# Reading an antibody interface with DNA polymerase III delta

The target comes from the DNA polymerase III delta subunit of Bacteroidota: MDEVKQLVTDIKQKKLKPIYFLMGEEPYYIDKISNFIEDTVLSEEERGFNQMVLYGRDITIDDIVSNAKRYPMMAEYQVVIVKEAQDLSRTIEKLAVYADHPQPTTILVVNYKYKKIDKRKALYKALKNNGVVYESKKLYENK

The starting binder is an antibody Fv: VH: EVQLVESGGGLVQPGGSLRLSCAASGFTFNIYLMHWVRQAPGKGLEWVASINSRRGYTYYADSVKGRFTISADTSKNTAYLQMNSLRAEDTAVYYCARWSAKDSTFYWGQGTLVTVSS VL: DIQMTQSPSSLSASVGDRVTITCRASQSINKFLAWYQQKPGKAPKLLIYSTSILGSGVPSRFSGSRSGTDFTLTISSLQPEDFATYYCQQLFGFPLTFGQGTKVEIK

Predicted complex (target, then binder):
Amino acid sequence: MDEVKQLVTDIKQKKLKPIYFLMGEEPYYIDKISNFIEDTVLSEEERGFNQMVLYGRDITIDDIVSNAKRYPMMAEYQVVIVKEAQDLSRTIEKLAVYADHPQPTTILVVNYKYKKIDKRKALYKALKNNGVVYESKKLYENK
Amino acid sequence: EVQLVESGGGLVQPGGSLRLSCAASGFTFNIYLMHWVRQAPGKGLEWVASINSRRGYTYYADSVKGRFTISADTSKNTAYLQMNSLRAEDTAVYYCARWSAKDSTFYWGQGTLVTVSS
Amino acid sequence: DIQMTQSPSSLSASVGDRVTITCRASQSINKFLAWYQQKPGKAPKLLIYSTSILGSGVPSRFSGSRSGTDFTLTISSLQPEDFATYYCQQLFGFPLTFGQGTKVEIK
Repeated sequence: MDEVKQLVTDIKQKKLKPIYFLMGEEPYYIDKISNFIEDTVLSEEERGFNQMVLYGRDITIDDIVSNAKRYPMMAEYQVVIVKEAQDLSRTIEKLAVYADHPQPTTILVVNYKYKKIDKRKALYKALKNNGVVYESKKLYENK
Repeated sequence: EVQLVESGGGLVQPGGSLRLSCAASGFTFNIYLMHWVRQAPGKGLEWVASINSRRGYTYYADSVKGRFTISADTSKNTAYLQMNSLRAEDTAVYYCARWSAKDSTFYWGQGTLVTVSS
Repeated sequence: DIQMTQSPSSLSASVGDRVTITCRASQSINKFLAWYQQKPGKAPKLLIYSTSILGSGVPSRFSGSRSGTDFTLTISSLQPEDFATYYCQQLFGFPLTFGQGTKVEIK
């Protein structure tokens, strides 16, 4: 909760990172952060040329990279949101090359629900260096 | 009321230079993204150059790289296209254009004719 | 570079006809395509941006759609004032390429 509040505060203050990798078993906070970015980073009028939503089952990692490298046309940033990115779990580690040198004018949001990436591999390290990695865990009552 | 007015076109010999201006009037918005688009007589539209004056980024068509320079003076609400080493194939009407996110439209000037001929 | 292949190069139609014009992109450009109308001696006028969103003041008889990399401009009932040349332009990436244009003539 405090981590989510801090992320939302940073985004409101235009303290933006080039990548938000949102993973974990609880989709609620993944959706909350992703929807906040989708609704607030660009004005409604800017979204027409500068915001896109991609779905993991319809694309490859190369498609994500190609779209993420695009420059914004009528805004300071473009926003690329990948929904259902867990459908790319077999190839997700290929994103590491982009994550090491992300496009500074792109805000890439990756919704990686129900799964997490390996913290020992290159992708996790690149995301920690250049972006945000958020793990949304389920909370259970103590018995 | 936003208007864009191009000026500086005319007749020039090959190898010569011209400077085009695109003045915006009706100071209801700041110029951040400006485009130059040209149209040769009887031909289609060709993008030439763009500038993001707030971030300082410039972009050029391959056909004009190294010869043309786009710039902007936000205090005068004016964009410029410096055209050097002009060639016959640069003959065209040159339009400036600006996307307005607020108004959800492109504003275009009326165009200025550049003729490159001996 | 992204090529925009526009077809047909010209067409003739009667007032009241439904007219379609197609642009095909050489690669994915997502939704980032605009349509312009240009009358002789005038600057282009934006009709449609982001594939399907009408520009300010554009009549509702104009519409746009997409199937993959194929984009369509439709005029549902052609009017005498729609005599013009129409261009598509991709706004996905530099260079910001235009289609070759389609001249629409009214019979």

Numbering is sequential along each chain. The target site spans helical E45–N50, S66 and N67, strand residues Q51, M52 and L54, and loop residues R70–Y77, P104 and T105. All structures and outcomes are computed, with no experimental confirmation. Each mutant is compared with the template, the best design so far.

## 1. Light-chain K31→L/F32→V

In CDR-L1, K31 hydrogen-bonds to target Q51's backbone, and F32 lies against target G48, F49, M52 and R70. Does replacing both weaken the interaction?

Yes, predicted binding weakens sharply, and no reliable pose emerges. Valine probably cannot cover the ring's broad surface, though losing lysine may also matter.

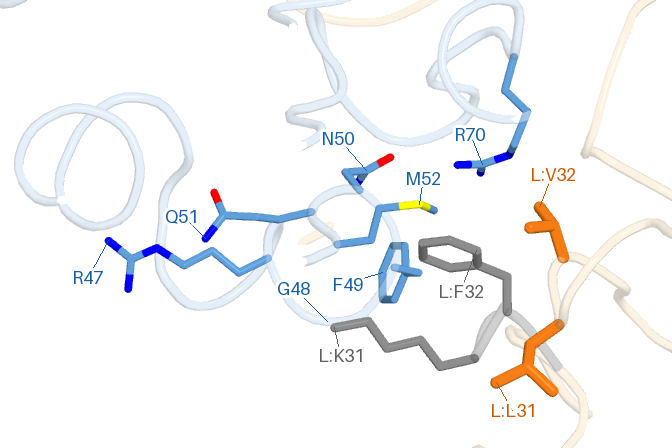
Light-chain K31→L/F32→V near target Q51, F49 and R70, with old side chains gray, new ones orange and target residues blue. Dashes in these pictures mark polar contacts in a single prediction; the text counts only contacts that most of the models share.

## 2. Heavy-chain Y57→S/light-chain F32→Y

Y57, in CDR-H2, has no steady target contact, while F32 keeps a ring this time. True or false: this mutant binds less tightly.

True, predicted binding is weaker, and the pose is uncertain. The added hydroxyl may suit F32's surroundings poorly, but Y57→S could also contribute.

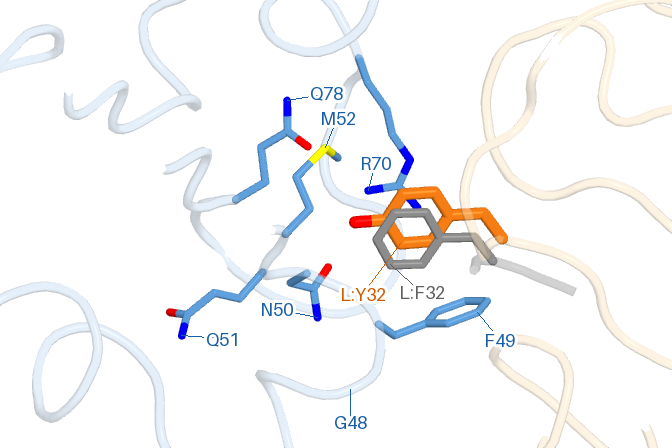
Light-chain F32→Y beside target F49, M52 and R70.

## 3. Heavy-chain T105→S/light-chain L91→F

T105, in CDR-H3, has no steady contact. L91, in CDR-L3, touches target F49 and makes a backbone hydrogen bond to target R70. What happens to affinity?

Predicted affinity rises, and this becomes the template. F91 keeps both contacts and adds target M73 and M74, plausibly filling a hydrophobic space, while S105 stays unengaged. The salt bridge to target E76 also passes from heavy-chain R55 to R54.

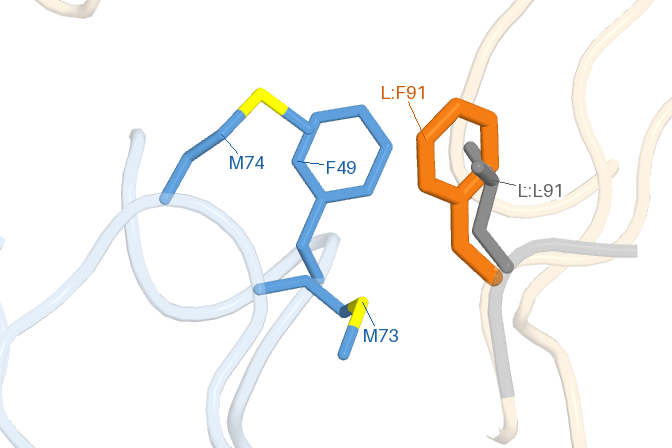
Light-chain L91→F among target F49, M73 and M74.

## 4. Heavy-chain R55→Y/D103→T

R55, in CDR-H2, now rests against target T105, and D103, in CDR-H3, has no steady partner. Is this pair affinity-enhancing, affinity-reducing or neutral?

Strongly affinity-reducing, by prediction. Y55 touches and hydrogen-bonds to target E76, but heavy-chain Y32 loses E76 and light-chain F32 loses target N50. Removing a positive charge near an acidic residue may cost more than the new bond repays.

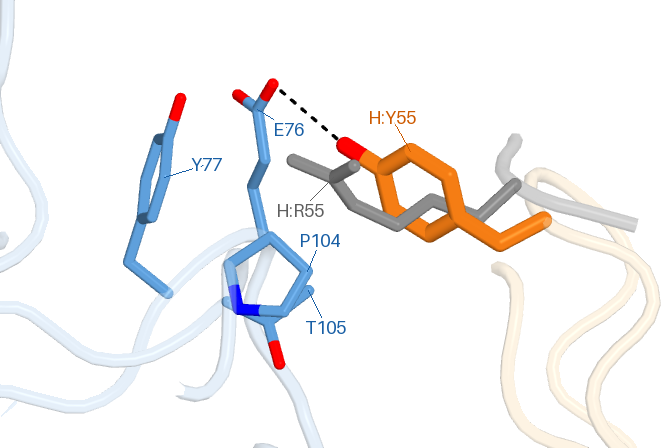
Heavy-chain R55→Y near target E76 and T105.

## 5. Heavy-chain W99→F/light-chain F32→Y

W99, in CDR-H3, meets target F49 and M74, and F32's patch now includes target N50. Would this mutant outcompete the template?

No, it is predicted to lose badly, with no dependable pose. Both mutations alter rings around target F49, where aromatic character alone seems insufficient.

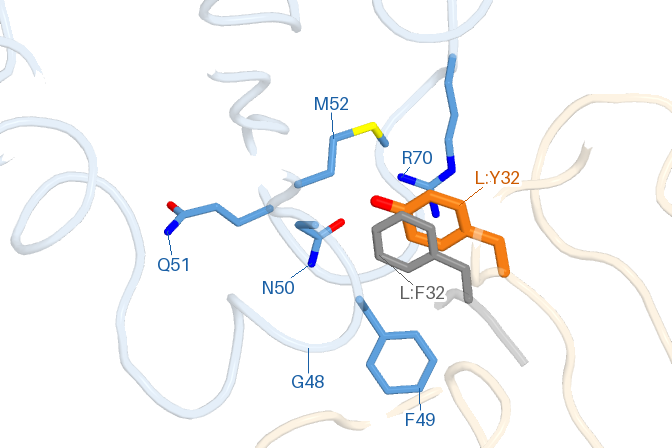
Light-chain F32→Y near target F49, N50 and M52.

## 6. Heavy-chain S104→T/light-chain F32→A

S104, in CDR-H3, grazes target E45, whereas F32 covers its broad patch. Does this pair improve complementarity?

No, modelled binding worsens greatly and the pose is unresolved. Stripping the ring down to alanine seems a likelier cause than threonine's extra methyl.

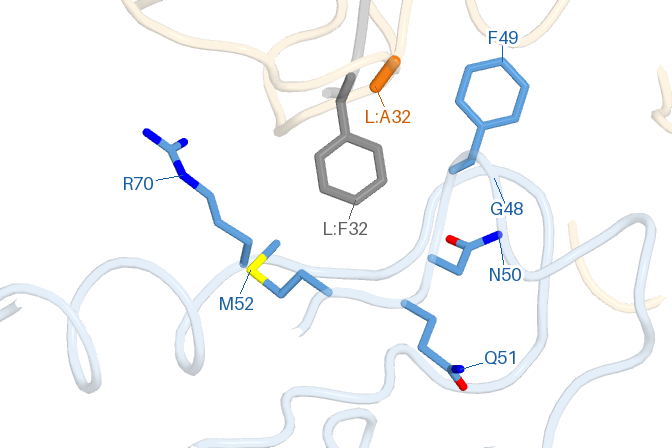
Light-chain F32→A facing target F49, M52 and R70.

## 7. Heavy-chain N52→L/light-chain F94→V

N52, in CDR-H2, has no steady contact, and F94, in CDR-L3, leans on target M73. Do these mutations weaken the interaction?

Yes, the predicted loss is large, with no trustworthy pose. Valine may fall short of M73, and leucine removes a polar group near the target loop.

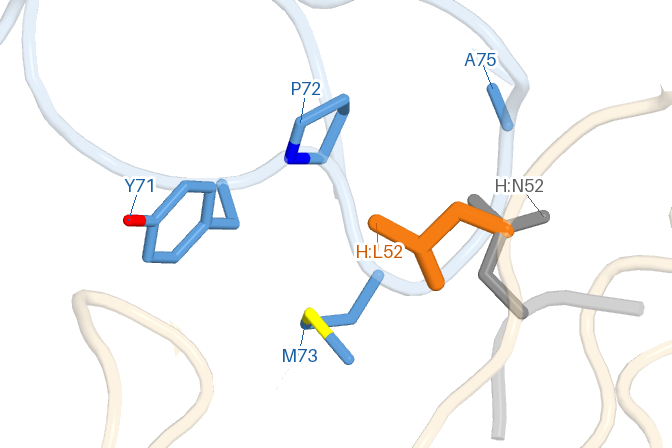
Heavy-chain N52→L near target P72, M73 and A75.

## 8. Heavy-chain Y32→N/Y57→W

Y32, in CDR-H1, lies against target A75 and E76, while Y57 has no steady partner. True or false: this mutant binds less tightly.

True, predicted binding is far weaker and placement uncertain. Losing one ring or enlarging the other could be responsible, and the contacts cannot say which.

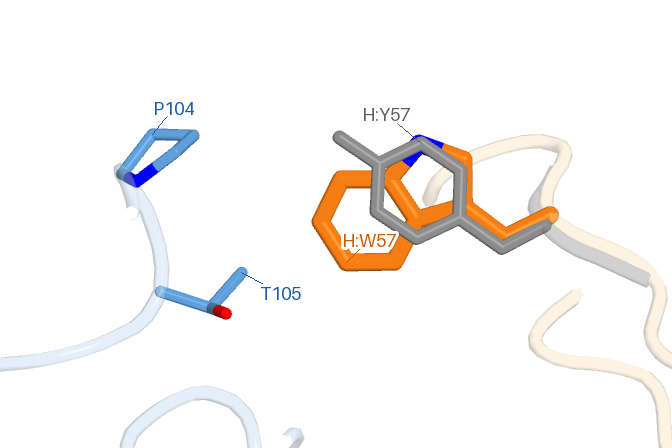
Heavy-chain Y57→W near target P104 and T105, with the mutant overlaid on the template's pose.

## 9. Heavy-chain R55→F/light-chain F91→L

R55 touches target T105, and F91 spans target F49, M73 and M74. What happens to affinity when the first loses its charge and the second reverts?

Predicted affinity falls steeply, leaving no reliable pose. This fits a role for F91's ring, but the arginine mutation prevents a clean test.

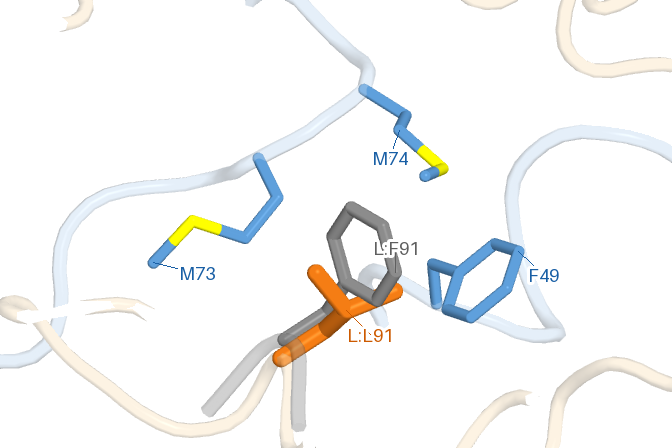
Light-chain F91→L beside target F49, M73 and M74.

## 10. Heavy-chain F106→W/light-chain F32→M

F106, in CDR-H3, contacts target M74, and F32 still holds its patch around target F49. Is this mutant enhancing, reducing or neutral?

It greatly reduces predicted affinity, and no pose is convincing. Tryptophan may crowd M74, while flexible methionine may substitute poorly for a flat ring.

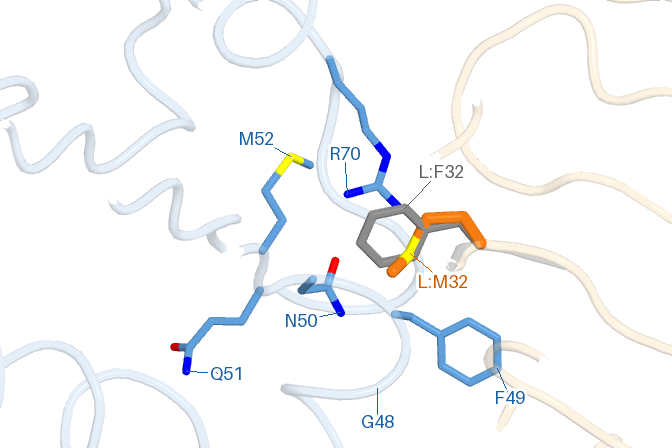
Light-chain F32→M near target F49, M52 and R70, with the mutant overlaid on the template's pose.

## 11. Heavy-chain L33→G/A101→S

L33, in CDR-H1, presses against target M73 and M74, and A101, in CDR-H3, brushes target E45. Would this mutant outcompete the template?

Yes, it is predicted to, and it becomes the template. G33 only skims M74, and S101 still brushes E45. Heavy-chain Y32 loses target A75 and E76, and R55 loses target T105. These contacts do not explain the gain, though glycine might relieve crowding.

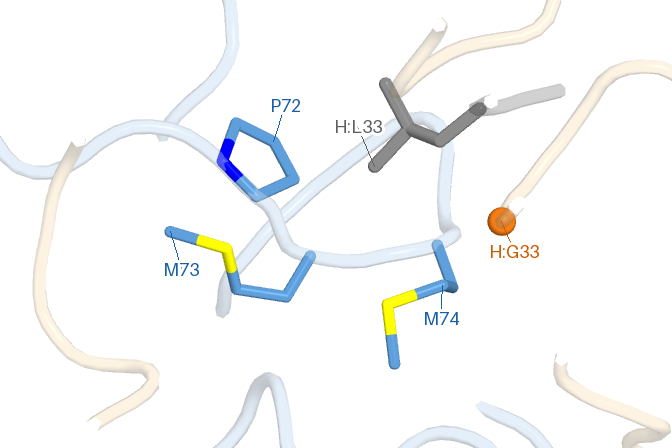
Heavy-chain L33→G beside target P72, M73 and M74.

## 12. Heavy-chain S53→L/S104→L

S53, in CDR-H2, lightly touches target A75, as S104 does target E45. Do two leucines improve complementarity?

Yes, predicted binding improves, making this the template. L104 settles against E45, presumably along its methylenes, while L53 has no steady contact. Heavy-chain N52 gains a hydrogen bond to A75's backbone, and R54 gains contact with A75 and a salt bridge to target E46, although light-chain F32 loses target G48. The benefit may therefore be partly indirect.

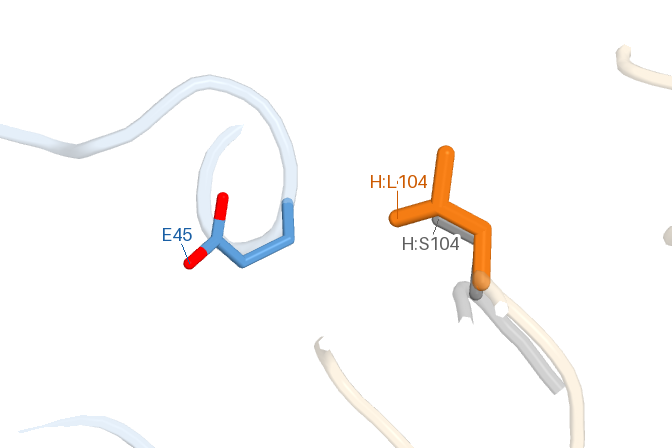
Heavy-chain S104→L beside target E45.

## 13. Heavy-chain R55→F/F106→A

R55 now touches target E76 and T105 and hydrogen-bonds to E76's backbone. F106 meets target F49 and M74. Do these mutations weaken the interaction?

Yes, predicted binding is much weaker. F55 lies against target A75 and E76 without that bond, A106 has no steady contact, and heavy-chain N52 and R54 lose A75. New contacts from heavy-chain W99 and L104 apparently cannot compensate.

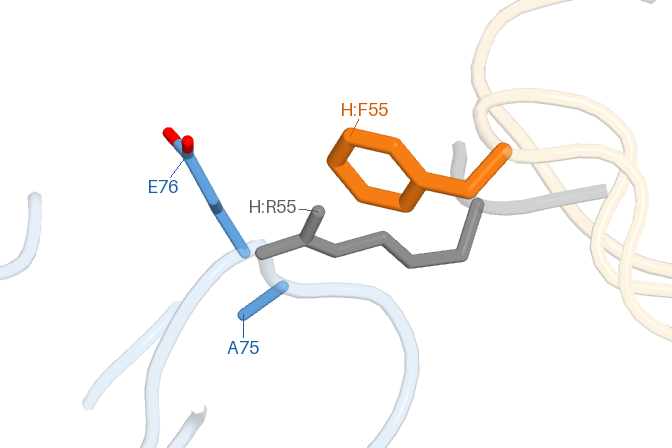
Heavy-chain R55→F near target A75 and E76, with the template overlaid on the mutant's pose.

## 14. Heavy-chain L104→R/light-chain F94→Q

L104 rests on target E45, and F94 on target M73. True or false: this more polar mutant binds less tightly.

True, by a wide predicted margin. R104 makes no steady contact despite the nearby acid, Q94 only grazes M73, and heavy-chain R54 loses its bridge to target E46. Both positions seem to favor sizeable nonpolar side chains.

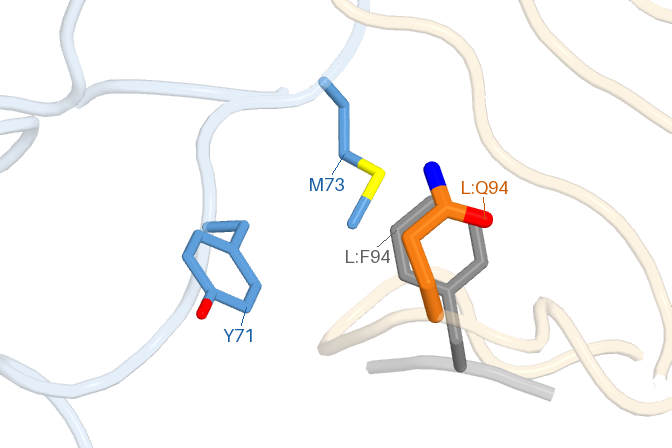
Light-chain F94→Q beside target Y71 and M73.

## 15. Heavy-chain Y32→F/F106→Y

Both rings now touch target M74, and F106 also meets target F49. What happens to affinity when one loses a hydroxyl and the other gains one?

Predicted affinity drops sharply. Both keep their contacts, but heavy-chain R54 loses its bridge to target E46. Burying a hydroxyl at 106 may be costly, though the contacts hardly explain so large a fall.

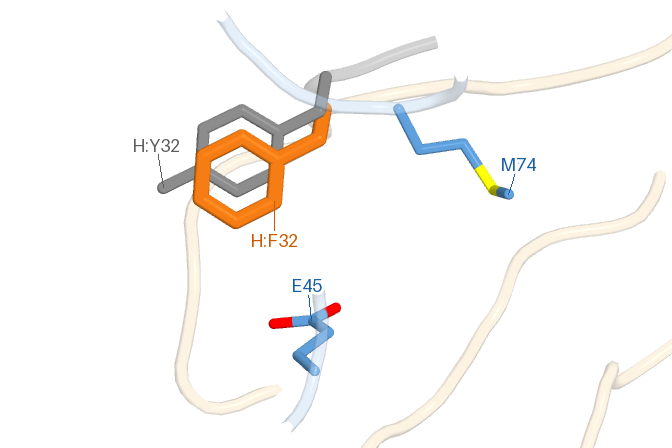
Heavy-chain Y32→F near target E45 and M74.

## What the target wants

The best design is mutant 12, carrying heavy-chain L33→G/S53→L/A101→S/S104→L/T105→S and light-chain L91→F. It has a confidently modelled interface and far better predicted binding than the start: VH: EVQLVESGGGLVQPGGSLRLSCAASGFTFNIYGMHWVRQAPGKGLEWVASINLRRGYTYYADSVKGRFTISADTSKNTAYLQMNSLRAEDTAVYYCARWSSKDLSFYWGQGTLVTVSS VL: DIQMTQSPSSLSASVGDRVTITCRASQSINKFLAWYQQKPGKAPKLLIYSTSILGSGVPSRFSGSRSGTDFTLTISSLQPEDFATYYCQQFFGFPLTFGQGTKVEIK

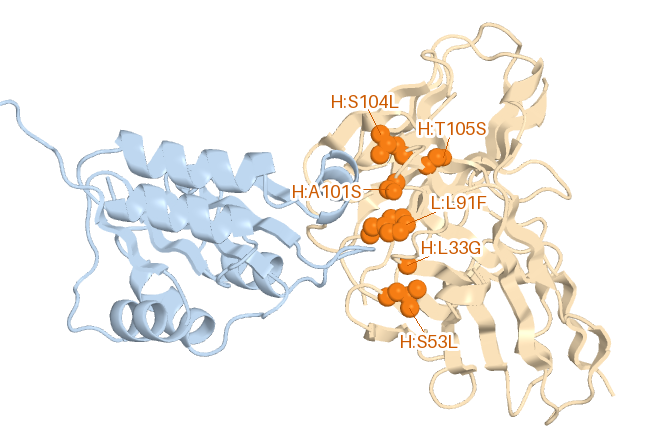
The final complex, with the target pale blue, the binder pale orange and side chains that differ from the start as orange spheres.

The predictions favor an aromatic core around target F49, M73 and M74, supplied by heavy-chain W99 and F106 and light-chain F32, F91 and F94. Light-chain K31, S50, F91 and F92 add hydrogen bonds, the first two to the backbone of target Q51 and G48, the others from their own backbones to target R70.

Around that core, the predictions favor heavy-chain R54 and R55 near target E46 and E76, N52 bonding to the target loop's backbone, and leucine at 104 against target E45. Heavy-chain position 33 can be as small as glycine.

They disfavor shrinking, enlarging or hydroxylating the core rings, and trading heavy-chain R55 for an aromatic. Every mutant that replaces light-chain F32 fares worse. Because all mutations come in pairs, each single-position preference remains an inference.